User: One glutamate stands out on the target, EthD from Novosphingobium, an ethyl tert-butyl ether degradation protein: it sits on a helix among mostly nonpolar neighbours. A three-digit numbering isn't needed yet; here are the two chains.
Target: MVKMRMIALTTPKPGREQEFHDWYNNCHLPELVNQFGFTQASRWELVAKLMGSDTNPYLAIYEWEAEDPMAFLGQMGEAAQSGKLTQSDAQDFGTCYTAVFQALGEPVLPS
Starting binder: EEEEEEEEERRRRARLALLQILFMFLLGGPITSEDIREFASRFKEETEKGDDPWDVLIEVLEELADRLGANPNVRKNAKEFIKQYVKRYQR

The predicted pose of the binder on its target:
């Protein structure tokens, strides 16, 4: 099994921040976790930019394990054809960033 | 026969690649479950007419990019994903 993560860096449309958060918290994350094989998902807010360019103020992290990192998303694509996800247009899709990562090794823990 | 079984497997693999890409866009938010159903239905219709499944996959992805007003990175990333999938699974 390979440990997987997807990150989504997102920005709400101007003036629709509360609508965006309500949808994400009450619909989007729960629906994705409950309908698809993610083991958990969490949301994070940008506190500080330390190095690099500007980035989105909100981050979601989706986690799962797979035998084949690429095949999992296809199986979930099958499920999505029959599922119902509540949609929102409160997010600025022109500036979002989504990427899927696999683990390179075990976590490093304090001694 | 052997050729028919190989062609059916090619169609199945290309369909899975399409669904993987569409699901990634669903998770990123720019498309809906209805969009997934629409593009999957189009893939089925075009491949049943005898069109090559991998050519149909590319056509569908280009149309998706056009509909979304996608920036160049969305198109580039979709094409790179297809290349990785073909390299990994089309053997």
């Amino acid at each position: 099994m390979v440990k997987m993560r997807m990150i989504a860096l997102t920005t709400p449309k101007p003036g629709r921040e509360q609508e965006f958060h309500d949808w994400y918290n009450n619909c989007h994350l729960p629906e994705l976790v409950n309908q698809f094989g993610f083991t958990q998902a969490s949301r994070w807010e940008l506190v500080a930019k330390l190095m690099g360019s500007d980035t989105n103020p909100y981050l979601a992290i989706y986690e799962w394990e797979a035998e084949d990192p690429m095949a999992f998303l296809g199986q979930m694509g099958e499920a999505a054809q029959s599922g119902k996800l509540t949609q929102s247009d409160a997010q600025d899709f022109g500036t979002c960033y989504t990427a899927v990562f696999q683990a390179l090794g075990e976590p490093v823990l304090p001694s | 026969e052997e050729e028919e079984e190989e062609e059916e497997e090619r169609r199945r693999r290309a369909r899975l690649a399409l669904l993987q890409i569409l699901f990634m866009f669903l998770l990123g938010g720019p498309i809906t479950s209805e969009d997934i159903r629409e593009f999957a239905s189009r893939f089925k219709e075009e491949t049943e007419k005898g069109d090559d499944p991998w050519d149909v996959l590319i056509e569908v992805l280009e149309e998706l990019a056009d509909r979304l007003g996608a920036n160049p990175n969305v198109r580039k990333n979709a094409k790179e994903f297809i290349k990785q999938y073909v390299k990994r699974y089309q053997r």
What holds them together at the outset?

Model: That glutamate is the target's Glu78, and the binder's Arg15 forms a salt bridge with it. Most of the rest is greasy: along the binder's first helix, Phe23 and Leu27 pack into a pocket lined by target residues such as Met6, Leu32, Phe36 and Phe38. On the binder's fourth helix, Arg88 pairs with target Asp68. No binding measurements stand behind any of this; structures and outcomes alike are computed.

User: Start with p.Leu27Val/p.Val74Gln. Binder Leu27 packs on target Met6, Leu32 and Phe38, while Val74, on the fourth helix, has no steady contact. In terms of binding, is this variant an improvement or a regression over the running best, here the starting design?

Model: An improvement, and a large one by prediction, so both replacements carry forward. Val27 keeps its old contacts, adds Tyr62, and its backbone hydrogen-bonds to His28. Gln74 only grazes Gly94. The smaller valine may suit the pocket better, but the trial cannot divide credit between the two.

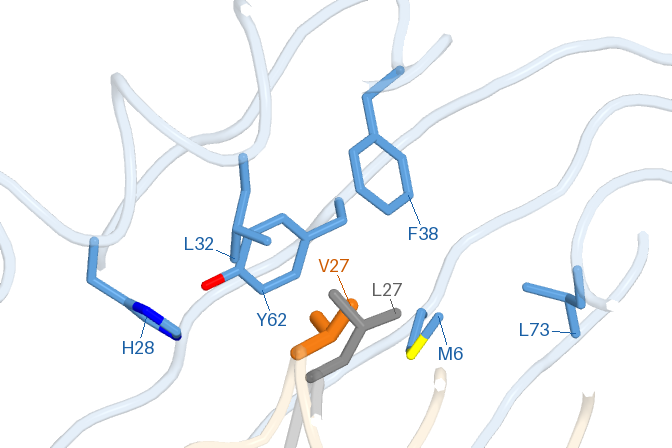
Close-up of p.Leu27Val, with the old side chain in gray, the new one in orange and target residues Met6, His28, Leu32, Phe38, Tyr62 and Leu73 in blue. Throughout, dashed lines are the polar contacts of just the one model drawn; the text goes by what most predictions agree on, which may be fewer bonds.

User: Next, p.Leu19Arg/p.Leu26Arg, both on the first helix. Leu19 packs on target Gly77 and Glu78, and Leu26 on target Leu85. Is binding to the target preserved, improved or reduced?

Model: Reduced, with a large predicted loss; the running best stands. The model no longer places the binder with confidence, so there are no new contacts to read. Two positive charges in place of two greasy side chains probably cost more than any attraction to Glu78 returns, though neither is tested alone.

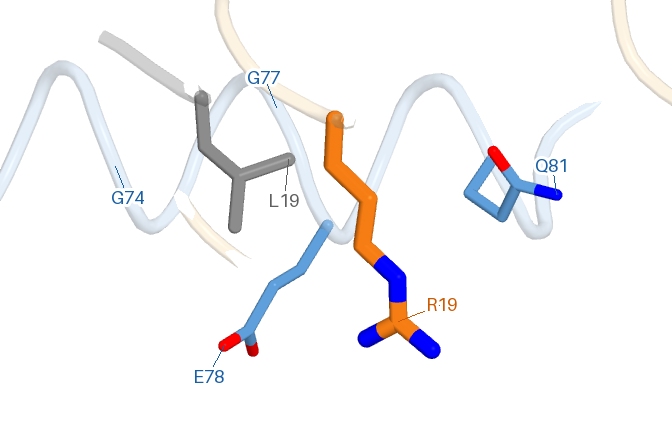
Close-up of p.Leu19Arg beside target residues Gly74, Gly77, Glu78 and Gln81.

User: Now a single replacement at the same spot, p.Leu19Met, where leucine touches target Gly77 and Glu78. Does it impair binding of this binder to the target?

Model: No, it is predicted to improve binding, plainly, and Met19 joins the running best. It keeps both contacts and adds Gln81. Methionine's longer, still nonpolar side chain likely explains the extra reach.

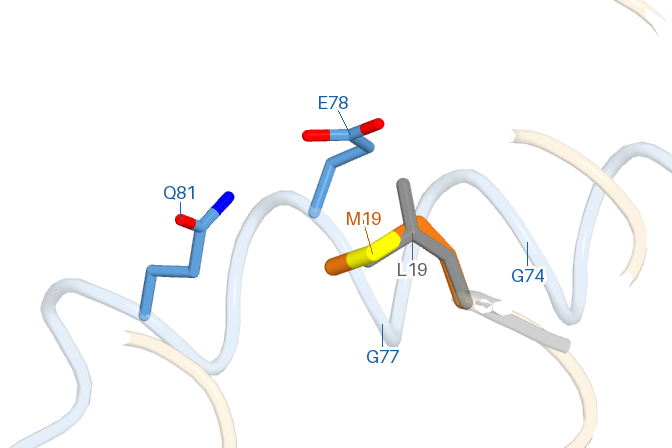
Close-up of p.Leu19Met beside target residues Gly74, Gly77, Glu78 and Gln81.

User: Consider p.Gln20Ala/p.Thr32Ser. On the first helix, Gln20's side chain hydrogen-bonds to the backbone of target Met70 and packs on Met70 and Leu73. Thr32, in the loop that follows, packs on target Gln87. Improvement or regression over the running best?

Model: An improvement, a plain one in the predictions, and both replacements are kept. Ala20 retains only Leu73, and Ser32 still packs on Gln87. Elsewhere, the side chain of binder Tyr85 now hydrogen-bonds to Met70's backbone, and that of Gln74 to Phe93's backbone. Perhaps the smaller alanine leaves room for Tyr85 to take over at Met70; the share owed to Ser32 is unknown.

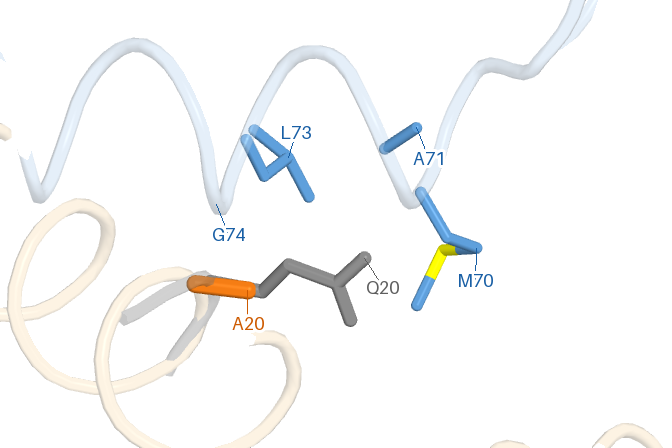
Close-up of p.Gln20Ala beside target residues Met70, Ala71, Leu73 and Gly74.

User: On the second helix, p.Ala40Arg. The alanine merely brushes target Gln81. Is binding preserved, improved or reduced?

Model: Reduced, by a plain predicted margin, so Ala40 stays. Arg40 does pack on Gln81, but Leu16 loses Ala71, Tyr85 loses its hydrogen bond to Met70's backbone, and Arg88 no longer packs on Met70. Why a change at position 40 should disturb those distant contacts is not clear from the model.

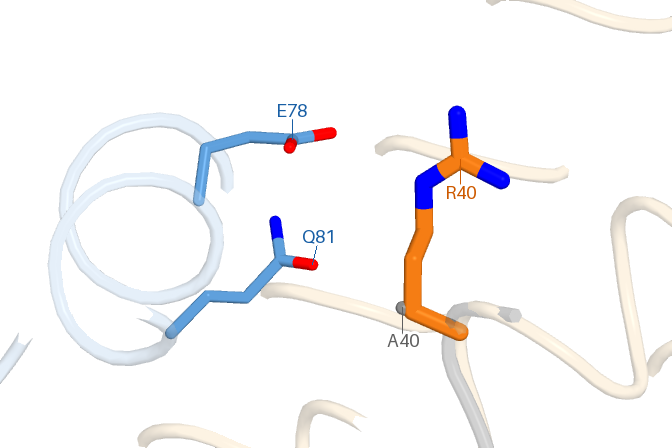
Close-up of p.Ala40Arg beside target residues Glu78 and Gln81.

User: Then p.Ser33Pro/p.Lys83Arg. Ser33, on the second helix, hydrogen-bonds through its side chain to the backbone of target Ala80. Lys83, on the fourth, has no steady contact. Does the pair impair binding?

Model: No; binding is predicted to be left intact, at about the same level, and the running best is unchanged. Pro33 packs on Gly83 and Leu85 instead, while Arg83 still finds no steady partner. A polar contact seems to have been exchanged for nonpolar ones of similar worth.

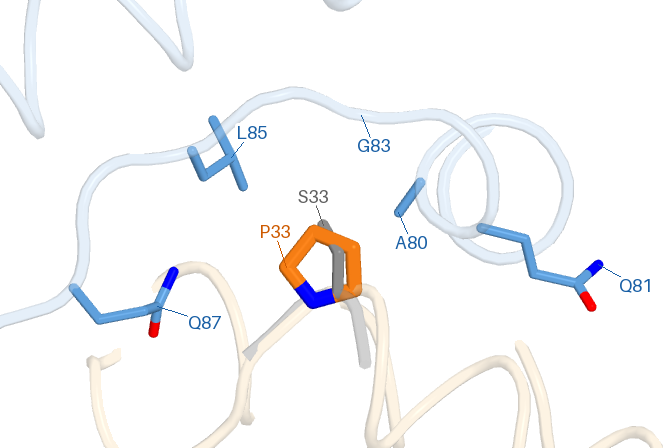
Close-up of p.Ser33Pro beside target residues Ala80, Gln81, Gly83, Leu85 and Gln87.

User: Back to the first helix with p.Ala20Phe/p.Phe23Lys. Ala20 packs on target Leu73; Phe23 packs on Met6, Phe36, Phe38, Leu73, Met76 and Gly77. Improvement or regression?

Model: A regression, and a large one as modelled; neither replacement is kept. No trustworthy placement of the binder emerges, so new contacts cannot be described. Putting a charged lysine among so many nonpolar residues is the likelier culprit, but the bulky Phe20 could contribute.

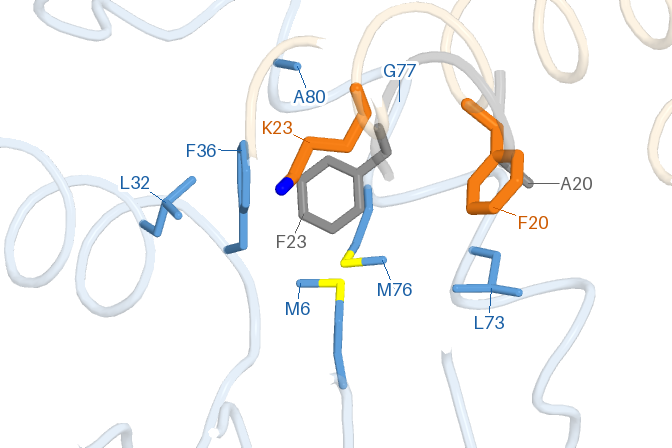
Close-up of p.Ala20Phe/p.Phe23Lys beside target residues Met6, Leu32, Phe36, Leu73, Met76, Gly77 and Ala80.

User: Try p.Leu16Phe/p.Ala20Met, again on the first helix. Leu16 packs on target Ala71 and Gly74, and Ala20 on Leu73. Preserved, improved or reduced?

Model: Reduced, plainly, in the predictions, and the running best holds. Phe16 keeps the same two partners, and Met20 gains Met70 and Gly74. Yet Tyr85 loses both its packing and its hydrogen bond at Met70. Added bulk at position 20 may crowd Tyr85 there, though the two replacements are not separated.

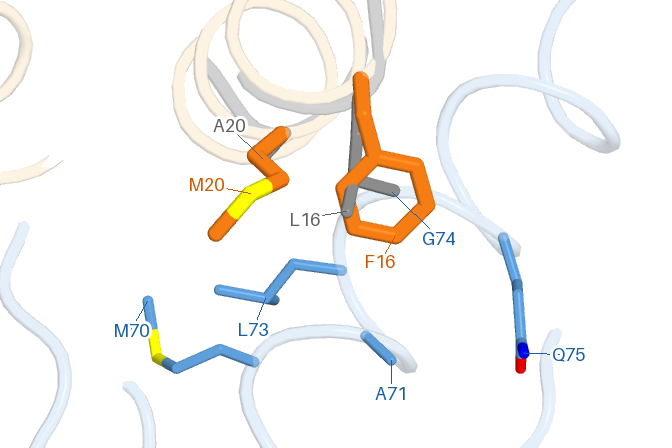
Close-up of p.Leu16Phe/p.Ala20Met beside target residues Met70, Ala71, Leu73, Gly74 and Gln75.

User: Consider p.Leu16Met/p.Arg88Ala. Leu16 touches target Ala71 and Gly74; Arg88, on the fourth helix, has its salt bridge with Asp68 and packs on Met70. Does this impair binding?

Model: No; predicted binding stays about the same, and the running best is retained. Met16 keeps Ala71 but not Gly74, and Ala88 has no steady contact. The Asp68 salt bridge may therefore contribute little, unless Met16 offsets its loss.

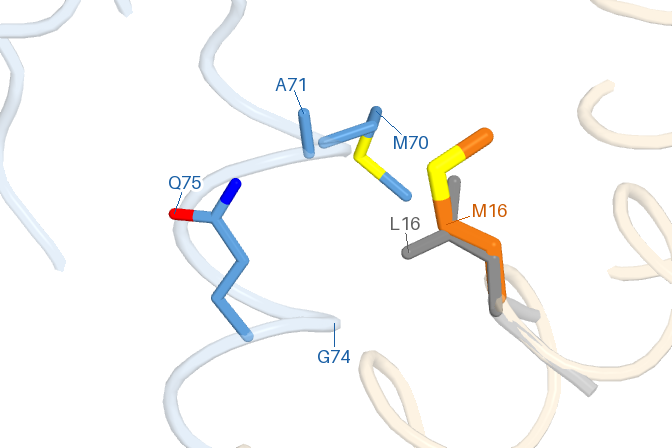
Close-up of p.Leu16Met beside target residues Met70, Ala71, Gly74 and Gln75.

User: Now p.Val27Ser/p.Gly29Tyr. Val27 packs on target Met6, Leu32, Phe38 and Tyr62, with its backbone bonded to His28. Gly29, in the loop after the first helix, lightly touches Trp23, His28, Ser88, Gln91 and Phe93. Improvement or regression?

Model: A regression, with a large predicted loss, so Val27 and Gly29 remain. Ser27 only skims Met6, Gln91 and Thr98, and Tyr29 only skims Phe93. A small polar serine is a poor substitute for valine in a greasy pocket, but the much larger side chain at 29 may also do harm.

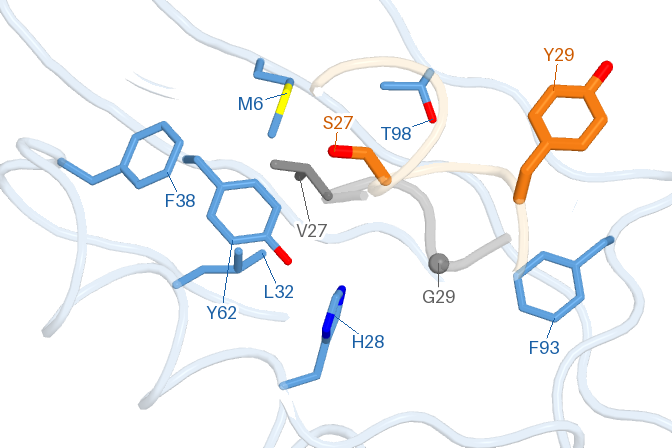
Close-up of p.Val27Ser/p.Gly29Tyr beside target residues Met6, His28, Leu32, Phe38, Tyr62, Phe93 and Thr98.

User: Next, p.Leu26Ser/p.Arg88Tyr. Leu26 packs on target Phe36 and Leu85; Arg88 pairs with Asp68 and packs on Met70. Is binding preserved, improved or reduced?

Model: Reduced, again by a large computed margin, and neither replacement is adopted. Ser26 barely reaches His28 and Leu85. Tyr88 hydrogen-bonds to Asp68 and packs on both Asp68 and Met70, while Leu16 loses Ala71 and Gly74. Since position 88 stays engaged, the polar serine in nonpolar surroundings is the likelier problem, though not a proven one.

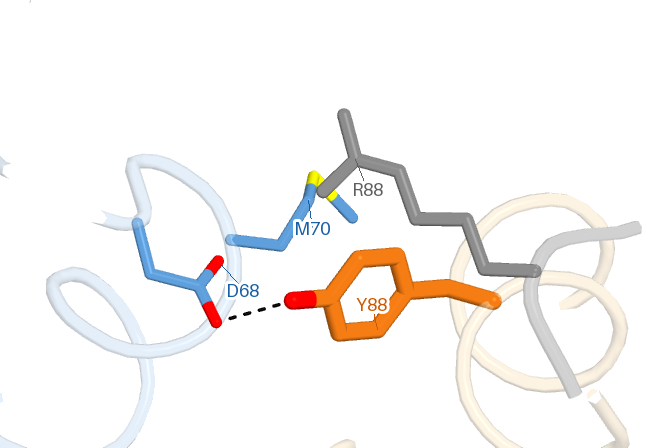
Close-up of p.Arg88Tyr beside target residues Asp68 and Met70.

User: Take p.Ser33Pro by itself. The serine's side chain hydrogen-bonds to the backbone of target Ala80. Does losing it impair binding?

Model: No; binding is again predicted to be about the same, and Ser33 stays in the running best. Pro33 packs on Gly83 and Leu85, and binder Ile36 gains Gln81. These nonpolar contacts probably make up for the lost hydrogen bond.

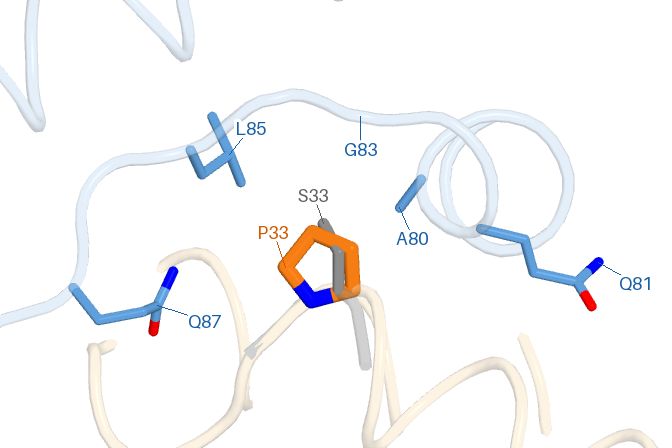
Close-up of p.Ser33Pro, tested alone, beside target residues Ala80, Gln81, Gly83, Leu85 and Gln87.

User: In the loop between the first two helices, p.Pro30Gln. The proline packs on target Phe93. Improvement or regression?

Model: Neither; it is expected to perform on par, so Pro30 remains. Gln30's side chain hydrogen-bonds to Phe93's backbone and packs on Cys96. Meanwhile Tyr85 loses its hydrogen bond to Met70's backbone. Gains and losses appear to balance.

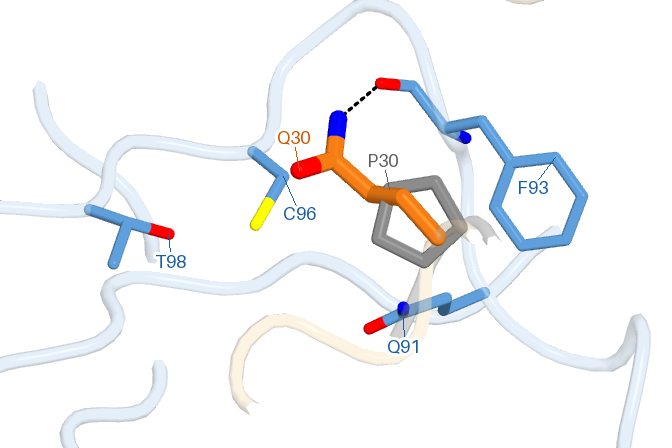
Close-up of p.Pro30Gln beside target residues Gln91, Phe93, Cys96 and Thr98.

User: Then p.Met24Asn/p.Leu26Phe on the first helix. Met24 packs on target Met6, Thr98, Ala99 and Val100; Leu26 on Phe36 and Leu85. Preserved, improved or reduced?

Model: Reduced, by a plain predicted step, leaving the running best as it is. Asn24 keeps Met6 and hydrogen-bonds to Thr98, but loses Ala99 and Val100. Phe26 adds Leu32 and Ala80, while Phe23 loses Met6 and Val27 loses Phe38. Polar Asn24 gives up nonpolar packing, and large Phe26 may disturb its neighbours; the trial cannot rank the two effects.

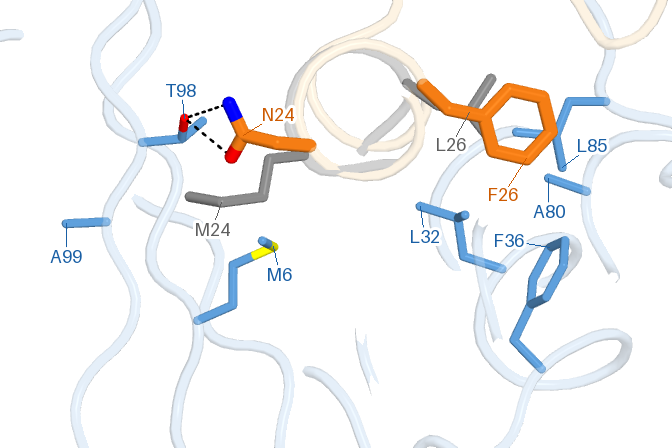
Close-up of p.Met24Asn/p.Leu26Phe beside target residues Met6, Leu32, Phe36, Ala80, Leu85, Thr98 and Ala99.

User: What about p.Arg15Lys/p.Leu26Ala? Arg15 has the salt bridge with target Glu78, and Leu26 packs on Phe36 and Leu85. Does this impair binding?

Model: Yes, binding is predicted to be impaired, plainly, and both original residues stay. Lys15 preserves the salt bridge, whereas Ala26 only grazes His28 and Leu85. Lost nonpolar surface at 26 is a reasonable suspect, but a subtler cost of lysine cannot be excluded.

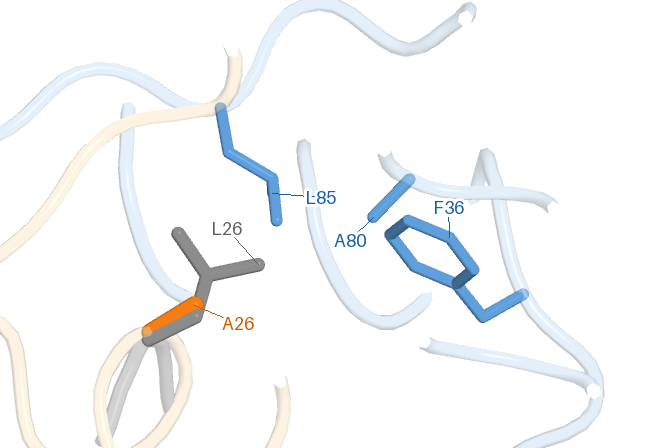
Close-up of p.Leu26Ala beside target residues Phe36, Ala80 and Leu85.

User: Consider p.Met19Asn/p.Val27Tyr. Met19 packs on target Gly74, Gly77, Glu78 and Gln81. Val27 packs on Met6, Leu32, Phe38 and Tyr62 and has its backbone bond to His28. Improvement or regression?

Model: A regression, a large one by prediction; Met19 and Val27 are retained. Neither new residue makes a steady contact, and Arg15 loses its salt bridge with Glu78. Tyrosine is probably too big for valine's place, and asparagine too polar and short for methionine's, but their effects are entangled.

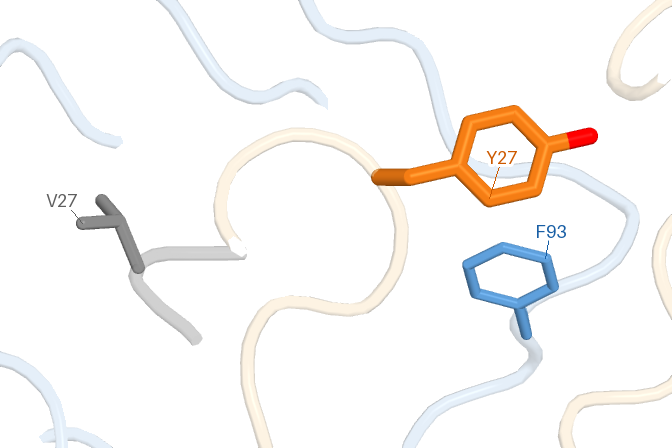
Close-up of p.Val27Tyr near target residue Phe93, with the old binder laid onto the new pose.

User: Return to the loop for p.Pro30Ile, where proline packs on target Phe93. Is binding preserved, improved or reduced?

Model: Preserved; the predictions put it about level, and the running best is not replaced. Ile30 packs on Phe93 and Cys96, and the backbone of Gly29 gains a hydrogen bond to Gln91, while Arg88 stops packing on Met70. Another nonpolar side chain seems to serve equally well here.

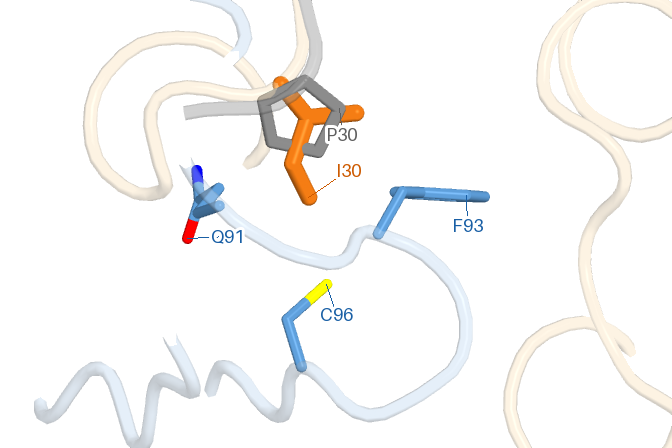
Close-up of p.Pro30Ile beside target residues Gln91, Phe93 and Cys96.

User: And p.Leu26Ala/p.Ser33Pro? Leu26 packs on target Phe36 and Leu85, and Ser33's side chain hydrogen-bonds to the backbone of Ala80. Does the pair impair binding?

Model: No; binding is predicted to remain about the same, and neither replacement is carried forward. Ala26 grazes His28 and Leu85, while Pro33 packs on Gly83 and Leu85. Pro33's added contact with Leu85 may partly cover for the smaller Ala26.

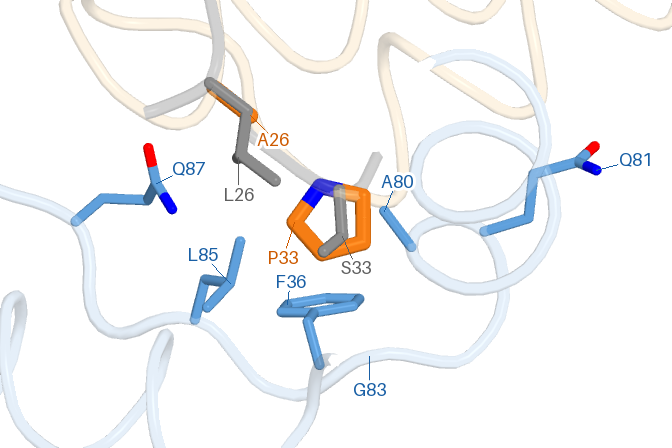
Close-up of p.Leu26Ala/p.Ser33Pro beside target residues Phe36, Ala80, Gln81, Gly83, Leu85 and Gln87.

User: Which design is the overall best, then?

Model: The one carrying Met19, Ala20, Val27, Ser32 and Gln74, predicted to be a large improvement on the start.
Final binder: EEEEEEEEERRRRARLALMAILFMFLVGGPISSEDIREFASRFKEETEKGDDPWDVLIEVLEELADRLGANPNQRKNAKEFIKQYVKRYQR

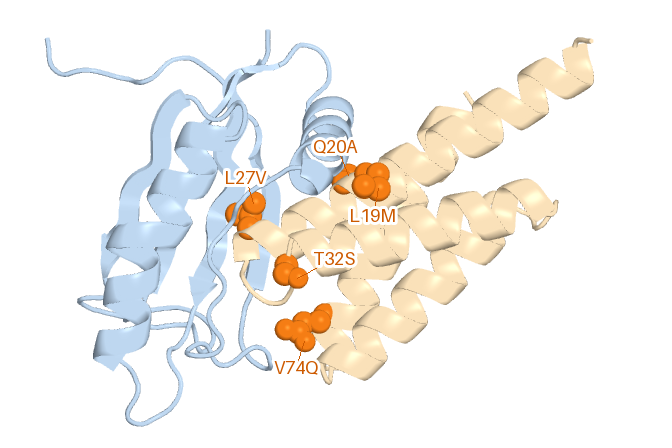
The whole final complex, with the target in pale blue, the binder in pale orange and the side chains that differ from the start as orange spheres.

User: What does this target want from a binder?

Model: The predictions favor a first helix that presents a nonpolar face, with each side chain sized to its place. Position 27 carries much of the interface and favors valine: serine and tyrosine both accompany large losses, though each came with a second replacement. Position 23 favors a large aromatic, and lysine there looks risky. Position 19 favors methionine, the clearest lesson because it was tested alone; arginine and asparagine appear only in pairs that fare far worse. Position 20 seems to favor small alanine over phenylalanine or methionine, and position 24 a nonpolar methionine over asparagine, again from paired trials.

Position 26 is best kept nonpolar. Leucine is the safe choice, alanine gives mixed results, and arginine or serine is best avoided. At position 15, a positive charge suits Glu78, with arginine the safer option.

The edges are more forgiving. Position 33 accepts serine or proline, and position 30 accepts proline, glutamine or isoleucine. The salt bridge from position 88 to Asp68 may be dispensable. Arginine at position 40 is best avoided, even though it gains a contact: on this target, one more contact does not guarantee a better predicted binder.